The target is threonine dehydratase from Bacillaceae.

Target sequence: MEFSLSSFDGALPVEVTIDEENGRYMIRKSDRSGEYFNSPNELIQWVKAHFHEEDFCHPDEFRGMLDKLTDYELNGAYF

Starting binder sequence: QVTLLEFDGVIITMRGGNIRIIPGPDEESARRAIEYLEARRDELSPEMRKALDFLKDQYEYFRRRQ

Computed backbone of the complex, before any changes:
């Protein structure tokens, strides 16, 4: 699953990727930095700790992403 | 938290096996860091080889979106 969210901080979207097939769990941020995780749950916890709804141009898209990540965390697999 | 590389403003850190990559002030900073690491790829730790692959992927992704 992949999400692309426009933030107020930059012209580039924030990209969130959970790619189980390739074992890639990454966040590409609007400042061109990246966070690379060993598991989807570590990525999800990072999002919850560091991203805030008010940072994004479309708060409903952020809430939707967070709902899907939370469902993923609770169920462990959407294969 | 462990710093794996600090080179021309490029910073690569690791925390609990998770990698954070901060690009340098410009495109050439990342290119020089990649060249430095590629020159010694066979001598890199597994963690550093993983970080190099992420740095290259990050560099190409953001370069194409300028």

Every structure and outcome described here is computed, and none has been measured in an experiment.

## Step 1: Q58L

What happens when Q58L puts leucine in place of glutamine in the binder's second helix?

Prediction: The substitution is predicted to improve binding over the starting design. Binder Q58 hydrogen-bonds to target Y36 and to the backbone of target R32 and G34. Leucine gives up these side-chain bonds and rests against target R28 and G34. Nearby, binder F54 gains contact with target M26, G34 and E35, while binder I21 loses its packing against target Y36. Nonpolar packing appears to be worth more here than the glutamine's hydrogen bonds. The Q58L design becomes the baseline.

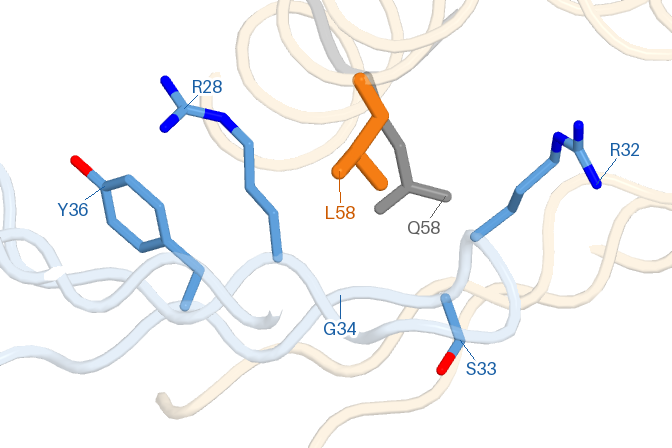
Q58L, with the old side chain in gray, the new one in orange, and target R28, R32, S33, G34 and Y36 in blue. In every panel, a dashed line is a polar contact in that particular model; the text counts only contacts that most of the models share.

## Step 2: Y61F+R65N

How does the binder fare with Y61F+R65N, farther along the same helix?

Prediction: The pair is expected to hurt. Binder F61 still lies against target E15 and R28 and also reaches target P13, but it lacks the hydroxyl that hydrogen-bonds to E15. Binder position 65 only grazes the target, before or after. Binder L58 picks up target S33, and binder F62 loses target R28. The missing hydrogen bond is a plausible cause, although the two substitutions cannot be separated. Neither is kept.

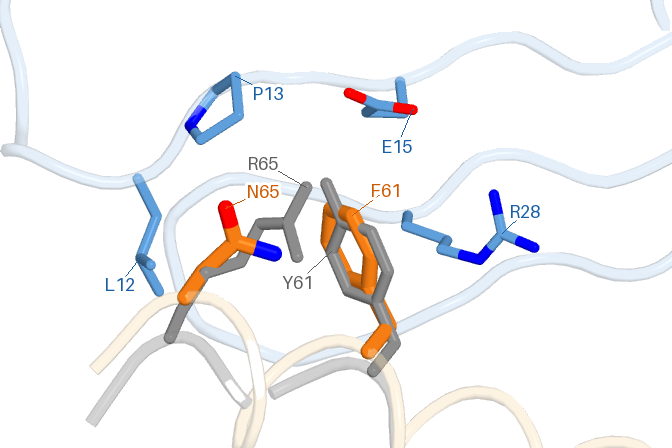
Y61F+R65N beside target L12, P13, E15 and R28.

## Step 3: N18H+F54A

What comes of N18H+F54A, which alters both the binder's third strand and its second helix?

Prediction: Together they are predicted to boost binding. Binder N18 hydrogen-bonds to target E42 and the backbone of target N38; histidine bonds to target E35 instead and stays against target F37. Shrinking binder F54 to alanine sheds contacts with target M26, G34 and E35, but keeps the packing against target Y36 and adds a backbone hydrogen bond to it. Binder I21 and D57 now pack against that tyrosine too, and D57 hydrogen-bonds to it.

The smaller residue may let the binder close around target Y36, though neither substitution can be credited alone. Both join Q58L in the baseline.

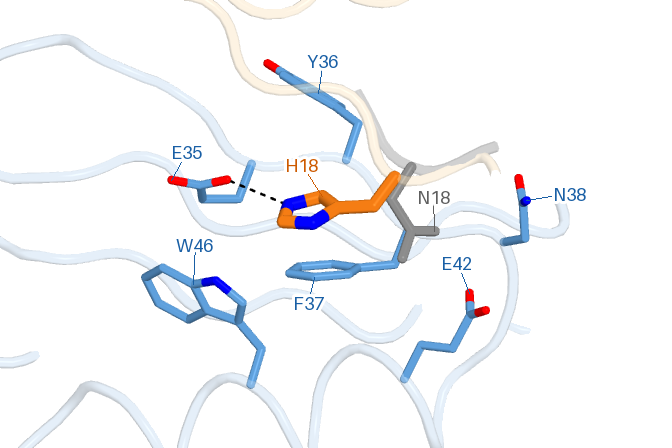
N18H among target E35, F37, N38, E42 and W46.

## Step 4: R20K

Does R20K, an exchange of positive side chains on the binder's third strand, make a difference?

Prediction: It is predicted to be tolerated, with binding about unchanged. Like arginine, lysine lies against target E35 and near the positive charge of target K29. The salt bridge to E35 disappears, which suggests that this ion pair contributes little overall. The baseline keeps R20.

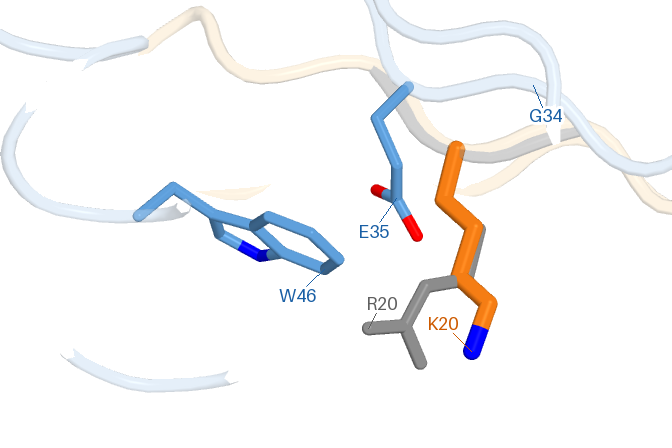
R20K near target G34, E35 and W46.

## Step 5: H18W

What does the larger ring of H18W do on that strand?

Prediction: Tryptophan is predicted to diminish binding. It retains the histidine's hydrogen bond to target E35 and its contact with target F37, and it also reaches target W46. These contacts do not explain the decline, and they show that touching more of the target need not improve a design. Binder H18 stays.

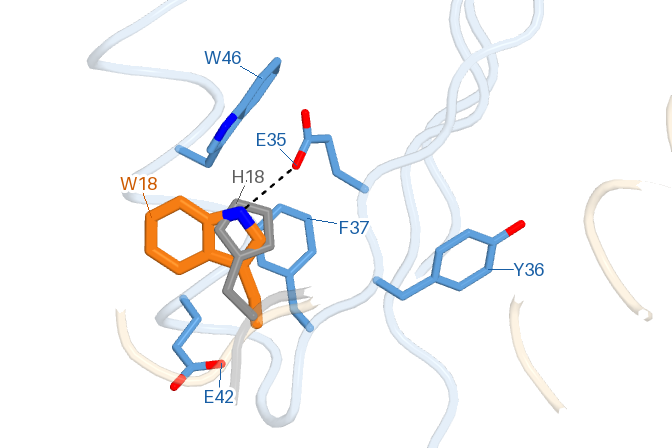
H18W with target E35, Y36, F37, E42 and W46.

## Step 6: Y61D

What follows when Y61D replaces an aromatic residue of the binder's second helix with an acidic one?

Prediction: The substitution is predicted to be severely damaging. In the baseline, binder Y61 packs against target E15 and R28 and hydrogen-bonds to E15. With aspartate, the binder cannot be placed reliably on the target, so its new contacts are unknown. A short carboxylate would probably forfeit the ring's packing while bringing negative charge toward target E15. The baseline retains Y61.

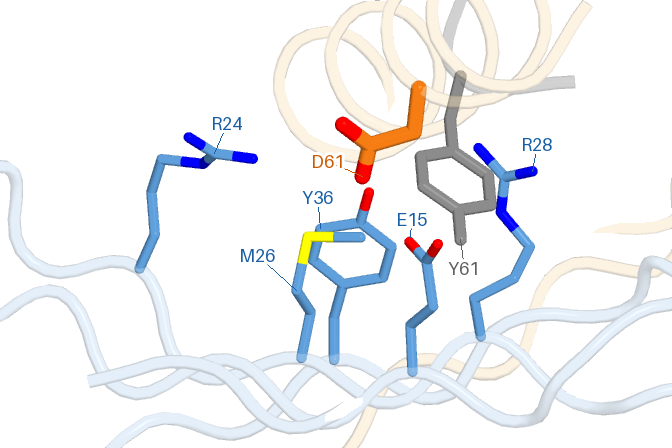
Y61D shown with target E15, R24, M26, R28 and Y36.

## Step 7: D57Q+F62Y

How does the design respond to D57Q+F62Y in the second helix?

Prediction: This combination is expected to hurt badly. Binder D57 forms salt bridges with target R24 and R28, touches target M26 and Y36, and hydrogen-bonds to Y36. Binder F62 sits against target L12, R28 and R32. The variant yields no trustworthy arrangement of the complex. Neutral glutamine cannot form salt bridges, which is one likely cost, but this step does not distinguish it from the effect of the added hydroxyl. Both substitutions are dropped.

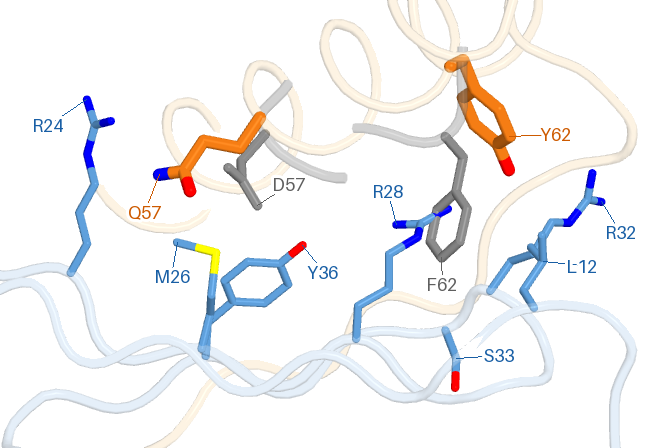
D57Q+F62Y with target L12, R24, M26, R28, R32 and Y36.

## Step 8: H18I+F62D

What is the effect of H18I+F62D, which makes one binder position nonpolar and another acidic?

Prediction: The pair is predicted to impair binding. Binder I18 keeps contact with target F37 but has no hydrogen bond to target E35. Binder D62 trades the phenylalanine's packing against target L12, R28 and R32 for a salt bridge with R28. Meanwhile, binder D57 loses its own bridge to that arginine and its contact with target M26. Target Y36 gains packing from binder L58 but loses the backbone hydrogen bond from binder A54.

The new charge may simply compete for an arginine that is already paired, although either substitution could account for the decline. The baseline stands.

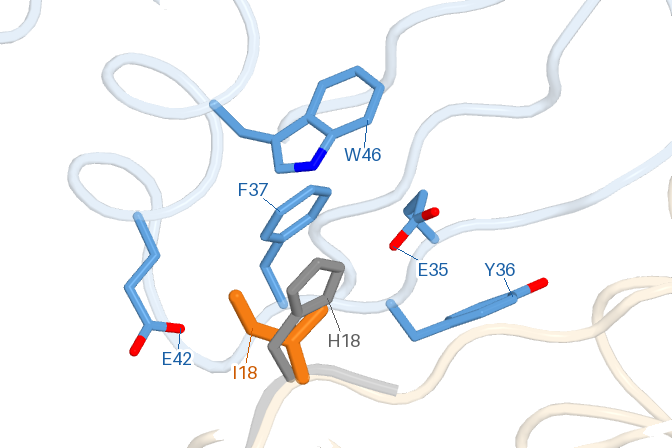
H18I near target E35, Y36, F37, E42 and W46.

## Step 9: F62Y

What does the binder substitution F62Y do by itself?

Prediction: It is expected to hurt. The tyrosine still meets target L12 and R32 and adds a hydrogen bond to the backbone of target K29, but it leaves target R28. Binder H18 gains packing against target E35, while binder D57 stops packing against target M26 and Y36, and binder L58 loses a backbone hydrogen bond to Y36. Accommodating the hydroxyl seems to disturb the helix's other contacts.

The loss is milder than in step 7, implying that D57Q adds to the damage there. Binder F62 is retained.

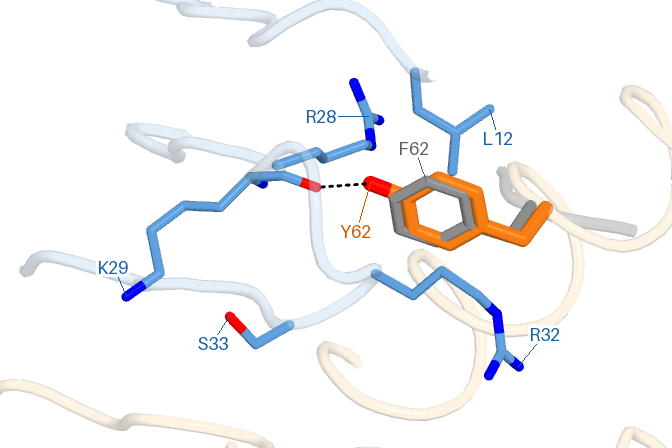
F62Y among target L12, R28, K29, R32 and S33.

## Step 10: H18Y

How does H18Y, on the binder's third strand, compare with the baseline?

Prediction: Tyrosine here is predicted to impair binding. It preserves the hydrogen bond to target E35 and the contact with target F37, adds packing against target E35 and W46, and hydrogen-bonds to W46. As with tryptophan, the contacts give no clear reason for the result. A compact ring may just fit this site better. The substitution is not carried forward.

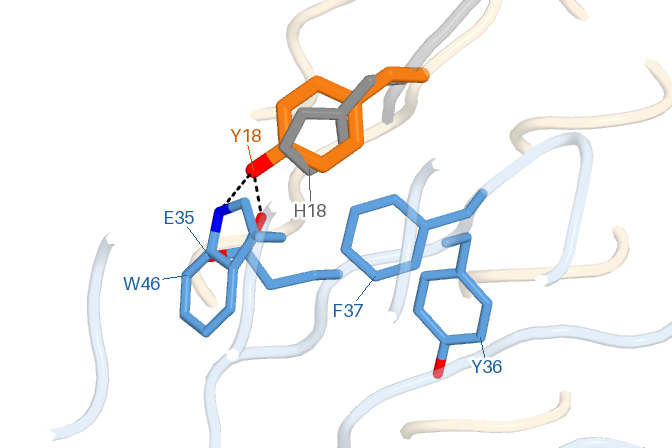
H18Y alongside target E35, Y36, F37 and W46.

## Step 11: H18K

What if H18K places a flexible, positive side chain at the same binder position?

Prediction: Lysine is predicted to diminish binding sharply. No dependable model of the complex emerges to show what replaces the histidine's contacts with target E35 and F37. Lysine might seem a natural partner for that glutamate, but an opposite charge apparently cannot stand in for the shape and hydrogen bonding of a small polar ring. H18 remains in the baseline.

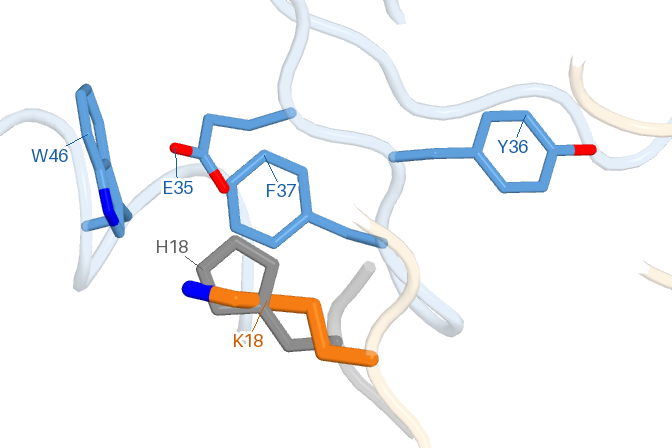
H18K shown with target E35, Y36, F37 and W46.

## Step 12: G17N+Y61M

Where does G17N+Y61M, in a binder loop and the second helix, leave the design?

Prediction: The two are predicted to be highly damaging. Binder N17 keeps the glycine's backbone hydrogen bond to target N38. Binder M61 packs against target E15, M26 and R28 but cannot reproduce the tyrosine's hydrogen bond to E15. Binder D57 loses its salt bridge to target R28 and its packing against target Y36, and binder L58 leaves target S33. Binder G24 gains a backbone hydrogen bond to target R32, while binder R65 approaches the like charge of target R28.

Poorer polar pairing around target E15 and R28 could explain the result, though a cost from replacing glycine cannot be excluded. The baseline is unchanged.

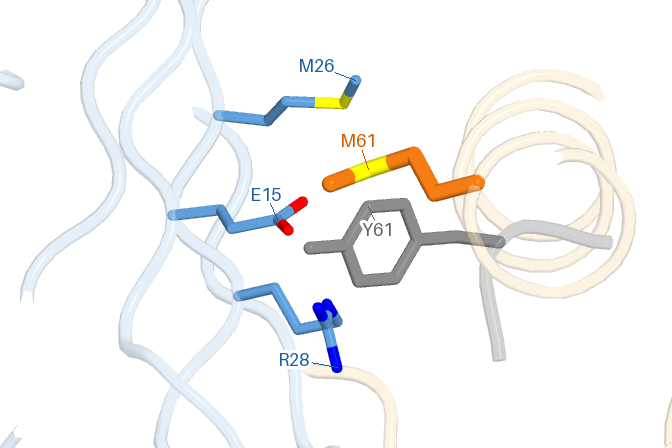
Y61M beside target E15, M26 and R28.

## Step 13: A54T

What results from A54T, a modest increase in size in the binder's second helix?

Prediction: Threonine is predicted to impair binding greatly. It still touches target Y36, but the alanine's backbone hydrogen bond to that residue is gone. Binder I21 also loses its packing against that tyrosine, and binder D57 loses target M26 and its salt bridge to target R28. Since the I21 contact is likewise absent with F54 in step 1, side chains larger than alanine may crowd this region. Threonine's branched shape also tends to suit helices poorly. Binder A54 stays.

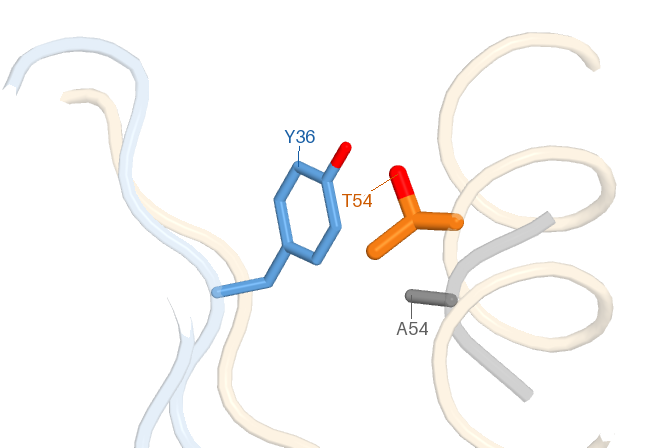
A54T next to target Y36.

## Step 14: I11T+I19A

What happens when I11T+I19A replaces isoleucines in the binder's second and third strands?

Prediction: The pair is expected to hurt a great deal. Binder position 11 has no consistent contact with the target in either form, and binder A19 preserves the backbone pairing with target Y36. The losses appear in the helix, where binder D57 no longer packs against target M26 and Y36, and binder L58 loses its backbone hydrogen bond to Y36. One or both isoleucines may support the fold that holds this helix in position. The baseline keeps both.

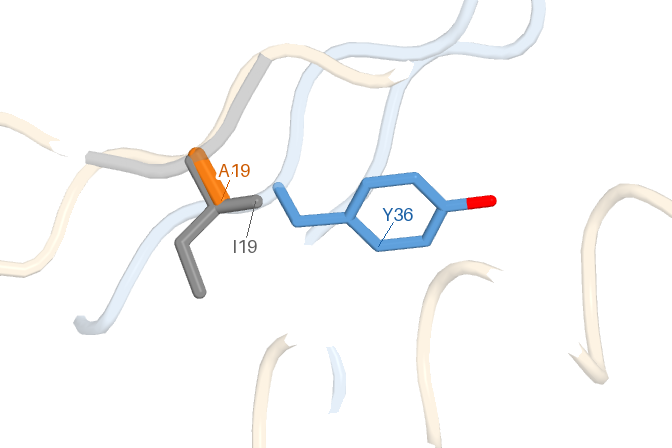
I19A with target Y36.

## Step 15: R20N+Y61E

How does R20N+Y61E, which makes the binder more negative, turn out?

Prediction: It is predicted to diminish binding steeply. In the baseline, binder R20 forms a salt bridge with target E35, and binder Y61 engages target E15 and R28. The variant's placement is too uncertain for its contacts to be read. The outcome resembles that of Y61D and fits the idea that an acid is unwelcome beside target E15, but R20N may contribute as well. Neither is adopted.

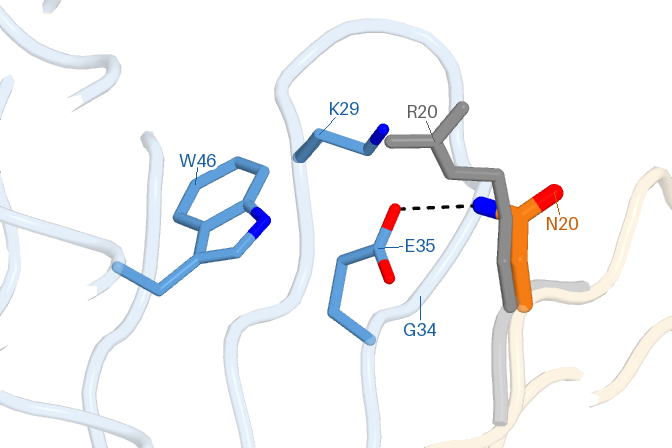
R20N shown with target K29, G34, E35 and W46.

## Step 16: I19L+D57S

What does I19L+D57S do, with one substitution in the binder's third strand and one in its second helix?

Prediction: The combination is predicted to be very damaging. Binder I19 normally pairs its backbone with target Y36, while binder D57 links target R24, R28, M26 and Y36. The altered binder has no reliably modelled position. Serine is short and uncharged, so lost salt bridges are a reasonable suspect, as with D57Q. Leucine could also change how the strand packs. The baseline holds.

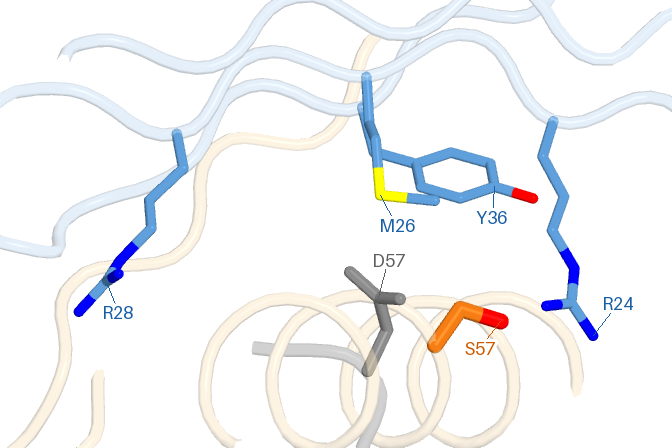
D57S shown with target R24, M26, R28 and Y36.

## Step 17: G17Y+H18M

What is the outcome of G17Y+H18M, where a binder loop meets the third strand?

Prediction: These neighboring substitutions are predicted to impair binding. Binder Y17 rests against target E42 but lacks the glycine's backbone hydrogen bond to target N38. Binder M18 touches target F37 and W46 without the histidine's hydrogen bond to target E35. The added packing seems not to repay the lost polar contacts, though the share of each substitution is unknown. Both are set aside.

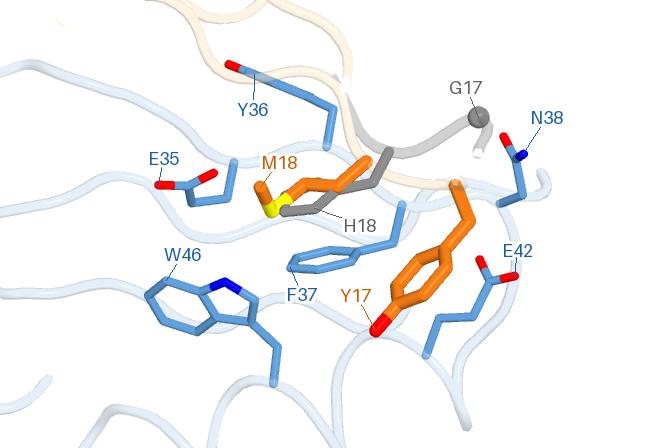
G17Y+H18M among target E35, F37, N38, E42 and W46.

## The resulting design

The best design is the baseline set in step 3, Q58L+N18H+F54A, which is predicted to bind far better than the starting design. Its interface is modelled with confidence.

Final binder sequence: QVTLLEFDGVIITMRGGHIRIIPGPDEESARRAIEYLEARRDELSPEMRKALDALKDLYEYFRRRQ

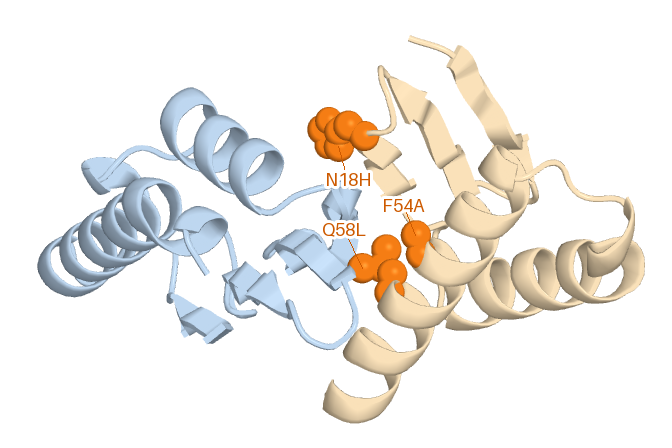
The whole final complex, with the target in pale blue, the binder in pale orange, and the side chains that differ from the start as orange spheres.

## What does this target want from a binder?

The predictions favor a strand and a helix that meet around target Y36. In the strand, binder I19 and I21 pair their backbones with target Y36 and G34, and binder G17 in the adjoining loop bonds to target N38. Binder position 18 does best with histidine, a compact polar ring that reaches target E35 and F37. Binder position 20 accepts arginine or lysine.

In the helix, the favored set is a small A54 beside target Y36, an acidic D57 between target R24 and R28, and a nonpolar L58 against target R28, S33 and G34. Binder Y61 supplies a ring and a hydroxyl for target E15, and binder F62 covers target L12, R28 and R32. The evidence for D57 and for the Y61 hydroxyl comes only from paired substitutions.

On the binder, the predictions argue against larger rings or lysine at 18, threonine at 54, an acid at 61 and tyrosine at 62. Paired substitutions also caution against neutralizing D57, replacing G17, or trimming I11 and I19. An extra contact is not enough to make a design better, and the designs that disturb the baseline's network around target Y36 and R28 are consistently predicted to bind less well.